Side-chain replacements in a minibinder against a DUF7793 protein

The target was a DUF7793 domain-containing protein from a Bacteroidota bacterium: MNKTQTRTAQIYLDENGILHLVMNVRVVVDLEDAIDNYLVIKNITKNKPCVRLIDIRKVFKIDKKAKAFIDKKQTQANTIARAILMNNGLRKSTANFFVKFNSNLIPTKFFINYDEAIEWLKSYQ

The starting design was a helical minibinder of 67 residues: MLDLTFEELLELFEEFRDIFSDSGDDFFDDDESSRDFFYFFFDYFSRRYSKETVRLLRRLFRLSILQ

Folding the sequences together gives this model.
């Protein structure tokens, strides 16, 4: 299983076909970081549809422009479903980033429990 | 970092242009957005790829102006 490390995240496709994006400890994700991660995802998934686990438990903040890029329809075109793994004490500004994805373009759900997130994603496979 | 072919770079350029043009002031000033987008795209890719990719970026810029 090949894992790629960007400045802000570890990114890999697991043996079950789930894309993992695991944010690094206390990073701030800016626009260029969001684009970096997007391009790694395209390469790893070979631009094919997949379910995604987004682990934001350790991130400090995702900037406004980064949120805007991630929210674009085209950016999420190959996402079948997206599970967001967070802590109870996660900073409100980080959680609000994902709440703004209100277009219902893709199924998105928040989880505290890793195994529940995985089972939910598998239901879309 | 692997270099991009011109076709790959052109595909990314068009994709990002669509992403960045689809909103008012999300990323750039409205009255300068097309020029600001290109400078952002050029700066981003030139810092991450080789001089060969930078040559392709300059070619892409020329083609987009002559459009």

The site lay mostly on target helices. Its hydrophobic center included Leu31, Ile35, Leu39 and Phe69, bordered by acidic Glu32 and Asp36 and by basic Lys42, Lys65 and Lys72. In the starting design, binder helix 1 laid Leu12, Phe16, Ile19 and Phe20 across that center. Helix 2 added Phe40 and Tyr44, and its Arg47 and Arg48 formed salt bridges with the acidic edge.

All structures and outcomes here were predicted, not measured, and real binding may differ. Each round modified the best design so far, called the baseline, and was compared with it.

Round 1. D3T and F20L together gave what was expected to be a much weaker binder than the starting design. Binder Asp3, in the N-terminal loop, had made no lasting contact, whereas Phe20 in helix 1 had rested on target Leu31 and Phe69. The variant could not be placed reliably on the target. Loss of the broad aromatic surface was a plausible cause, although the two replacements were not separated, and neither was kept.

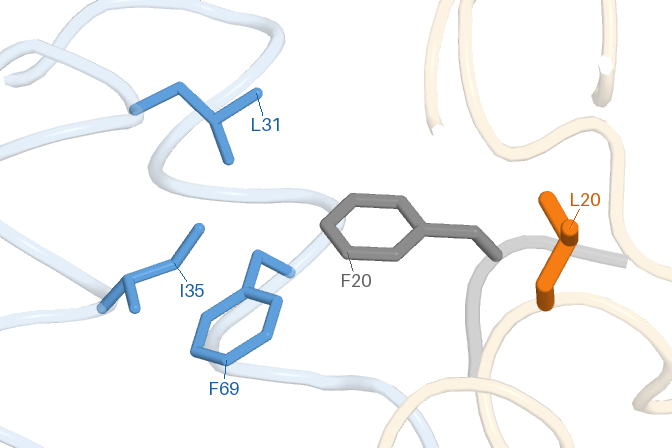
F20L beside target Leu31, Ile35 and Phe69, with the old side chain in gray, the new one in orange and target residues in blue. Here and below, any dashes link polar atoms that lie close in one sampled model; the text goes by what most predictions agree on, which may be fewer bonds.

Round 2. With T53A, in helix 3, the design was expected to be a weaker binder, and the baseline stood. Neither threonine nor alanine at this position touched the target consistently, so the contacts did not explain the result.

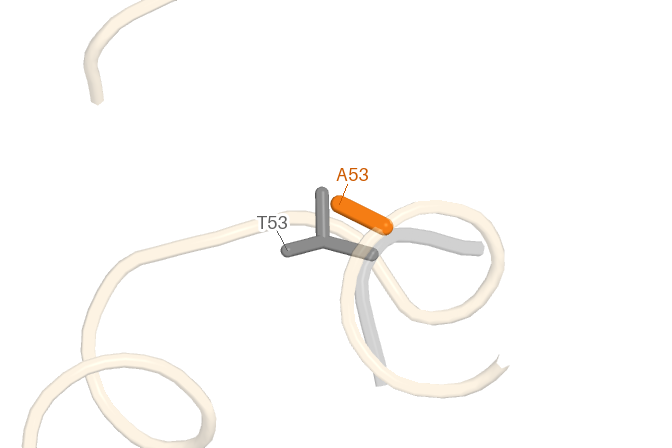
T53A, with no target residue near enough to be drawn.

Round 3. F45L, in helix 2, was predicted to weaken binding greatly and was dropped. Binder Phe45 had leaned against target Leu39, and with leucine there the model found no dependable binding arrangement. Leucine is also hydrophobic, so the size or flat shape of the ring probably mattered, either for reaching the target or for supporting the binder's fold.

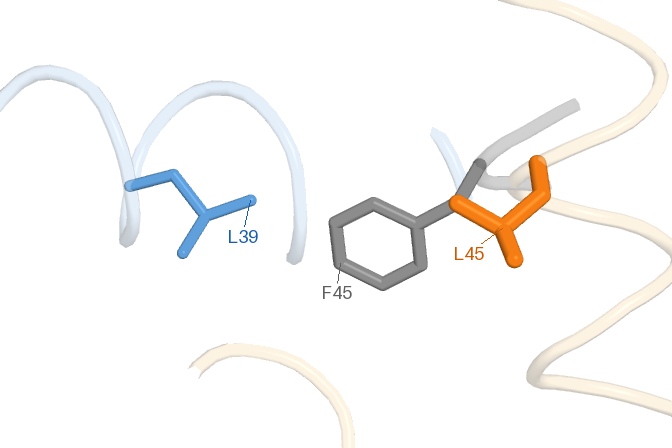
F45L next to target Leu39.

Round 4. The loop replacement S23G left expected binding about the same and was not adopted. Binder Ser23 had formed a hydrogen bond with target Lys72, which glycine only grazed. Neighboring binder Asp22 picked up a backbone hydrogen bond to the same lysine, perhaps making up for the missing hydroxyl.

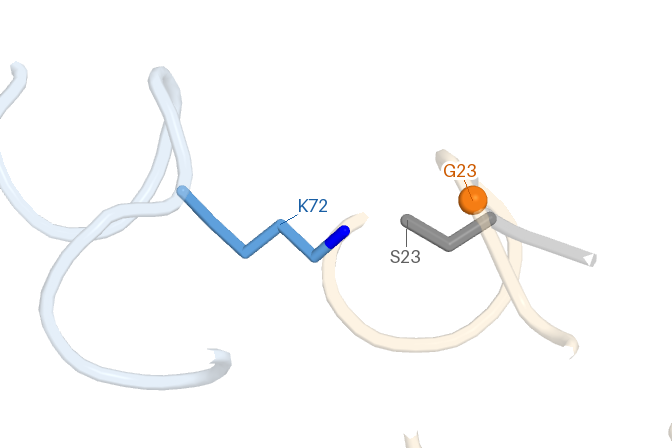
S23G next to target Lys72.

Round 5. Combining E15M with F27D was expected to make a far weaker binder. In helix 1, binder Glu15 had formed a salt bridge with target Lys42 and had both packed against and hydrogen-bonded to target Tyr38. Binder Phe27, in the following loop, had covered target Leu31, Ala68, Phe69 and Lys72. Methionine cannot form that salt bridge, and aspartate would bring a charge to a largely nonpolar patch. Either could explain why the variant had no well-defined position on the target, and both were discarded.

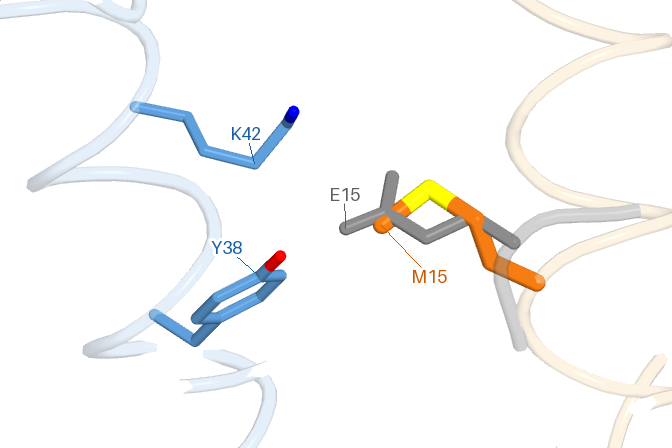
E15M with target Tyr38 and Lys42, the variant superimposed on the earlier design's pose.

Round 6. The variant carrying E15D and F16L, both in helix 1, was expected to be a stronger binder and became the baseline. The binder shifted on the target. Its Asp15 lay against target Lys72, where glutamate had engaged Tyr38 and Lys42. Its Leu16 sat among target Leu31, Ile35 and Phe69, where phenylalanine had met Ile35, Tyr38 and Leu39. Binder Leu4 now reached target Leu39 and Lys42, and binder Glu8 took over the salt bridge to Lys42. Some packing was lost, including that of binder Phe20 on target Phe69 and binder Phe27 on target Leu31. The two smaller side chains may have let the helix settle into a better position, but neither could be credited alone.

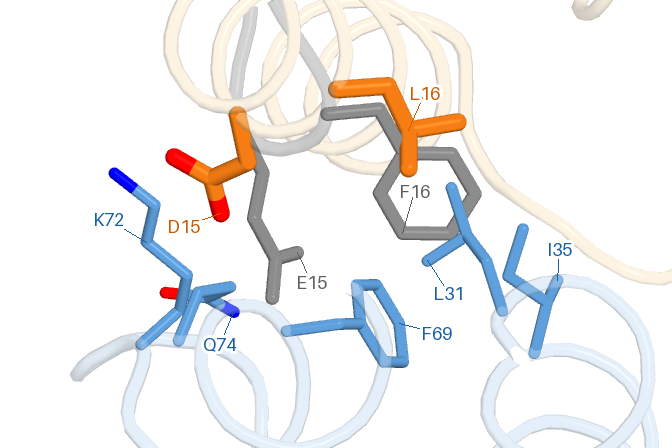
F16L and E15D among target Leu31, Ile35, Phe69, Lys72 and Gln74, with the old binder superimposed on the new pose.

Round 7. A much weaker binder was expected from F20P, which was not kept. In the baseline, binder Phe20 lay against target Leu31 and Lys65, while proline touched Ala68 instead. Binder Ile19 also lost target Lys72, although binder Leu2 gained target Leu39 and Asn43. Removing the aromatic ring probably cost useful packing, as suspected in round 1. Proline, which lacks a backbone amide hydrogen, may also have disturbed helix 1.

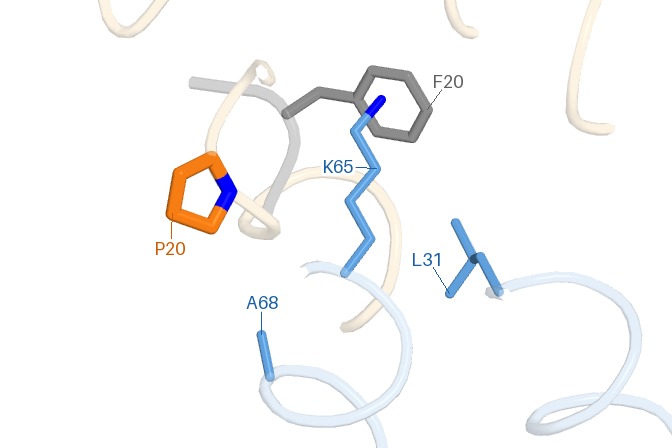
F20P with target Leu31, Lys65 and Ala68.

Round 8. E8S, in helix 1, lowered the predicted binding strength, so glutamate stayed. Binder Glu8 had made a salt bridge to target Lys42 and a hydrogen bond to target Asn47, while the short, neutral serine held no stable contact. The binder moved, bringing its Asp15 to target Tyr38 and taking its Leu4 off target Leu39 and Lys42. This suggested that the reach and charge of Glu8 helped anchor the arrangement from round 6.

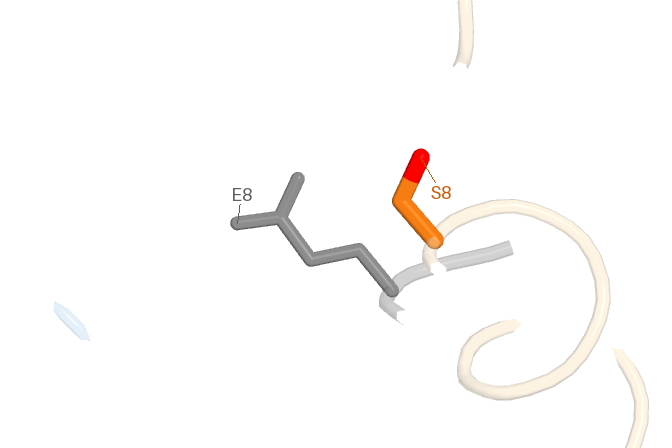
E8S with the old binder overlaid on the new pose and no target residue close enough to show.

Round 9. L4V and L12I were made together, and the result was expected to be a weaker binder. Binder Leu4 had reached from the N-terminal loop to target Leu39 and Lys42, but the shorter valine held neither. In helix 1, Leu12 had contacted target Phe69, whereas Ile12 met Leu39 in a shifted pose. Binder Glu8 lost its links to target Lys42 and Asn47. Both new side chains branch close to the backbone and may have fitted less well despite being hydrophobic. Their separate effects were unknown, and the baseline was retained.

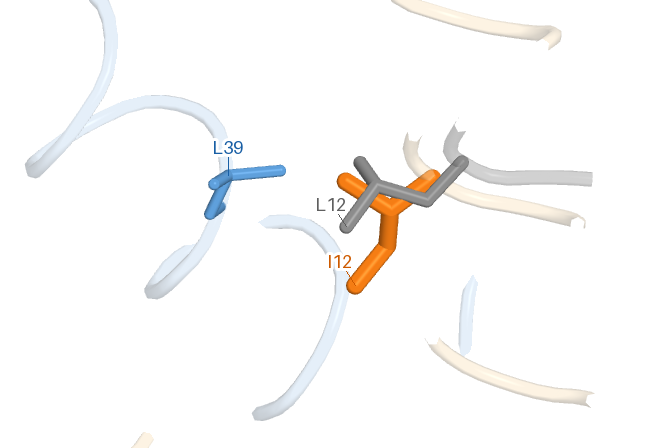
L12I near target Leu39, with the old binder overlaid on the new pose.

Round 10. After D15Q, the design was expected to bind more weakly, and aspartate was kept. Binder Asp15 had rested against target Lys72. The longer glutamine instead packed against target Gln74 and hydrogen-bonded to Thr75, while binder Asp18 formed a salt bridge with Lys72. A short acidic side chain may have suited this spot beside the lysine better, but the contacts alone did not account for the decline.

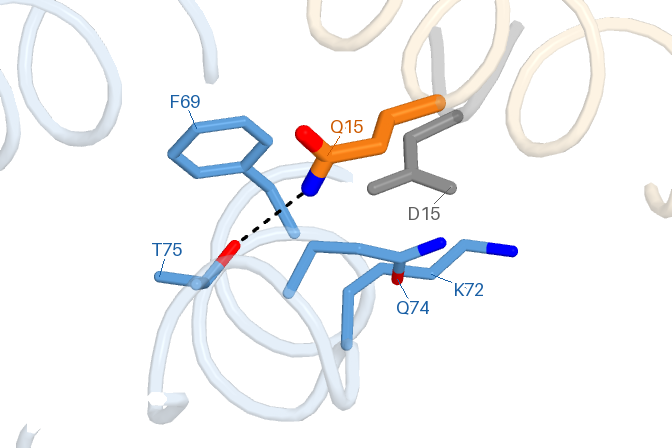
D15Q with target Phe69, Lys72, Gln74 and Thr75.

Round 11. E11Q, in helix 1, was expected to give a stronger binder and joined E15D and F16L in the baseline. Binder Gln11 lay against target Gln74, just as glutamate had. The gains appeared elsewhere: binder Glu8 added a backbone hydrogen bond with target Gln74, and binder Ser23 hydrogen-bonded to target Lys65. Glutamine keeps roughly the shape of glutamate without its charge, so it may have eased repulsion on a helix face that also carried Glu8 and Asp15.

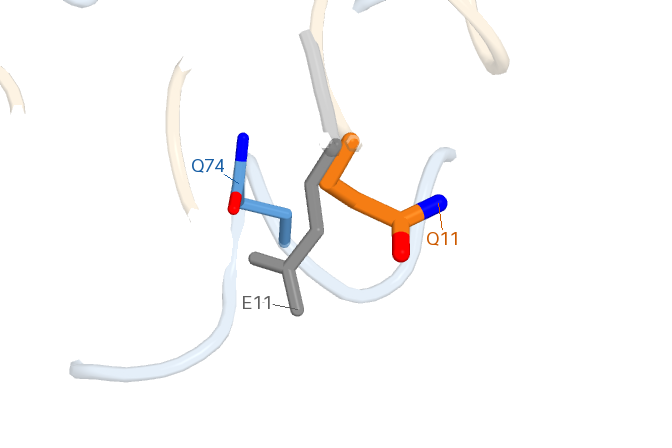
E11Q next to target Gln74.

Round 12. Pairing R17K with F20L in helix 1 produced a large drop in predicted binding, and neither was carried forward. Binder position 17 had no persistent target contact with either side chain. Leu20 still touched target Leu31 and Lys65, as Phe20 had, but the hydrogen bond from binder Ser23 to Lys65 disappeared. An effect of R17K could not be excluded. Still, every variant lacking Phe20 had fared far worse, suggesting that a smaller side chain could meet the same neighbors without filling the space as well.

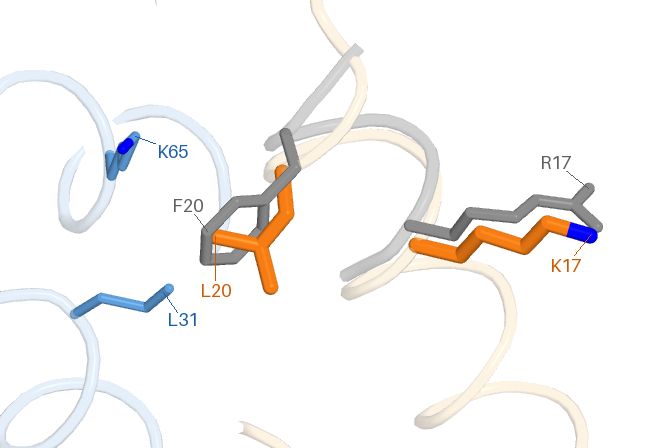
F20L and R17K, shown with target Leu31 and Lys65.

Round 13. With R47K, in helix 2, the design was expected to be about as strong a binder as the baseline, which stayed unchanged. Lysine preserved the salt bridge that binder Arg47 had made with target Glu32. A positive charge on a long side chain appeared to be sufficient here.

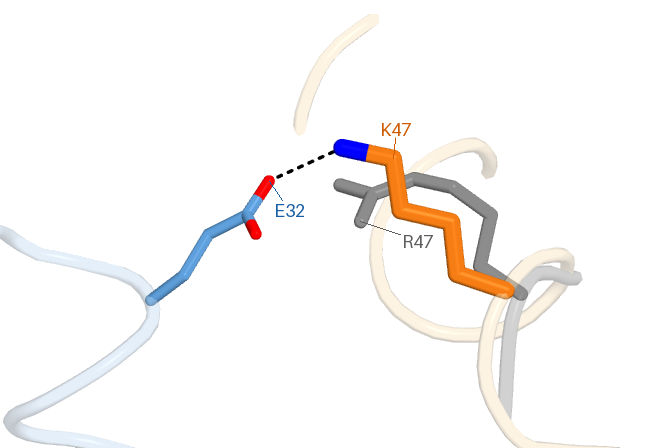
R47K next to target Glu32.

Round 14. A weaker binder was expected when F41I was introduced into helix 2, so it was set aside. Neither side chain made regular contact with the target. Even so, binder Leu4 lost target Leu39 and binder Glu8 lost its backbone hydrogen bond with target Gln74, while binder Leu2 and Asp18 gained contacts. The effect was presumably indirect, perhaps through the way the ring packed within the binder.

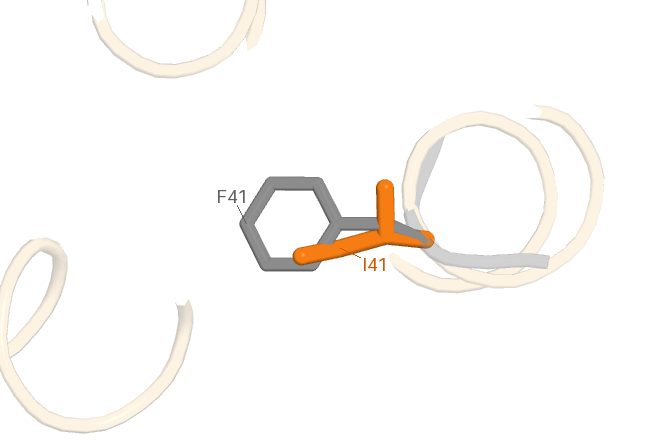
F41I, with no target residue within drawing distance.

Round 15. L2K together with L12I was expected to make a much weaker binder, and both were dropped. Binder position 2, in the N-terminal loop, had no settled contact before or after. Binder Leu12 had packed against target Phe69, while isoleucine only brushed Tyr38 and Leu39. Both hydrogen bonds gained in round 11 vanished, as did the contact of binder Leu4 with target Lys42. As in round 9, Ile12 failed to meet Phe69, which hinted at a preference for leucine, although L12I was not tested alone.

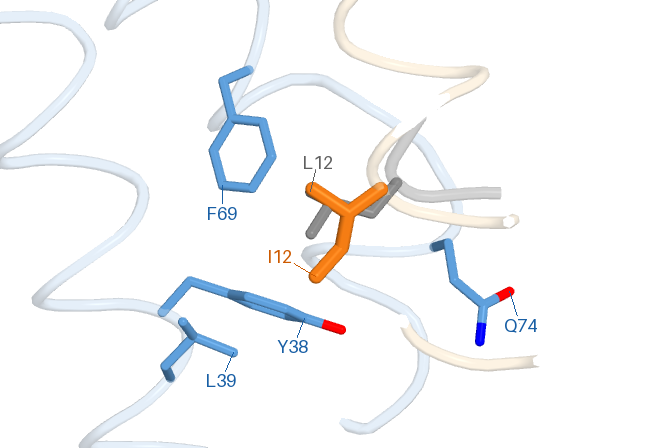
L12I with target Tyr38, Leu39, Phe69 and Gln74.

Round 16. For E8H with D25W, predicted binding was far weaker, and the baseline held. Binder Glu8 had engaged target Lys42, Asn47 and Gln74, and histidine kept none of them. Binder Asp25, in a loop, had only skimmed target Lys64, and the bulky tryptophan found no steady partner. The pose shifted, with binder Asp15 pairing with target Lys42 and binder Leu4 and Gln11 losing their packing. The resemblance to round 8 supported an anchoring role for Glu8, though D25W may have contributed.

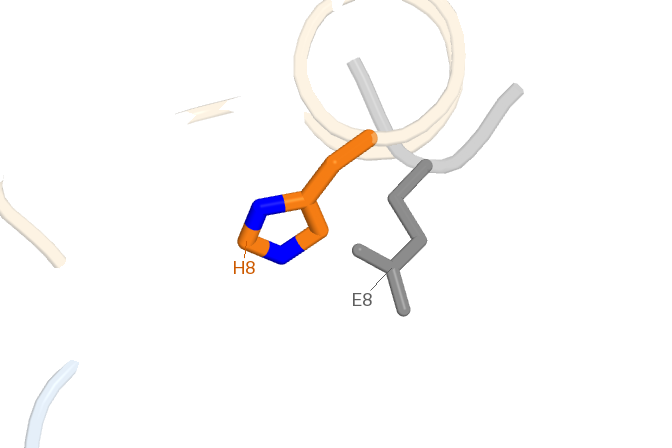
E8H with the old binder superimposed on the new pose and no target residue near enough to appear.

The best design overall was that of round 11, carrying E11Q, E15D and F16L: MLDLTFEELLQLFEDLRDIFSDSGDDFFDDDESSRDFFYFFFDYFSRRYSKETVRLLRRLFRLSILQ

It was expected to be a much stronger binder than the starting design, and its interface was predicted with confidence.

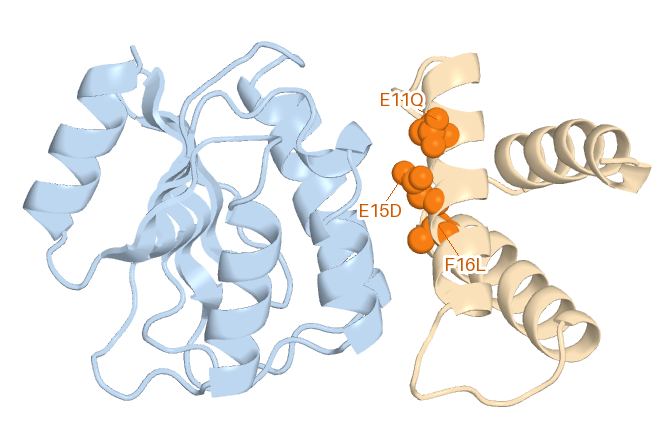
The whole final complex, with the target in pale blue, the binder in pale orange and the side chains changed by E11Q, E15D and F16L as orange spheres.

The predictions favored a binder that covered the target's hydrophobic center with closely fitting nonpolar side chains. Binder Leu12, Leu16, Ile19 and Phe20 shared the surface around target Leu31, Ile35 and Phe69, while binder Leu4 covered target Leu39. From helix 2, Phe40 and Tyr44 also met target Ile35, though like Ile19 they were never varied.

Around that center, the predictions favored complementary polar groups: glutamate at binder position 8 for target Lys42 and Asn47, neutral glutamine at 11 against target Gln74, and a short aspartate at 15 beside target Lys72. Binder Arg47 and Arg48 supplied positive charge to the acidic edge of target Glu32 and Asp36, with lysine serving about equally well at 47.

The changes to avoid, in these predictions, were replacing binder Glu8 or Phe20, putting glutamine at 15 and, on the less direct evidence of paired replacements, placing valine at 4 or isoleucine at 12. Binder Phe41, Phe45 and Thr53 lay outside the final interface, yet the replacement tried at each weakened predicted binding, so these were also best left in place.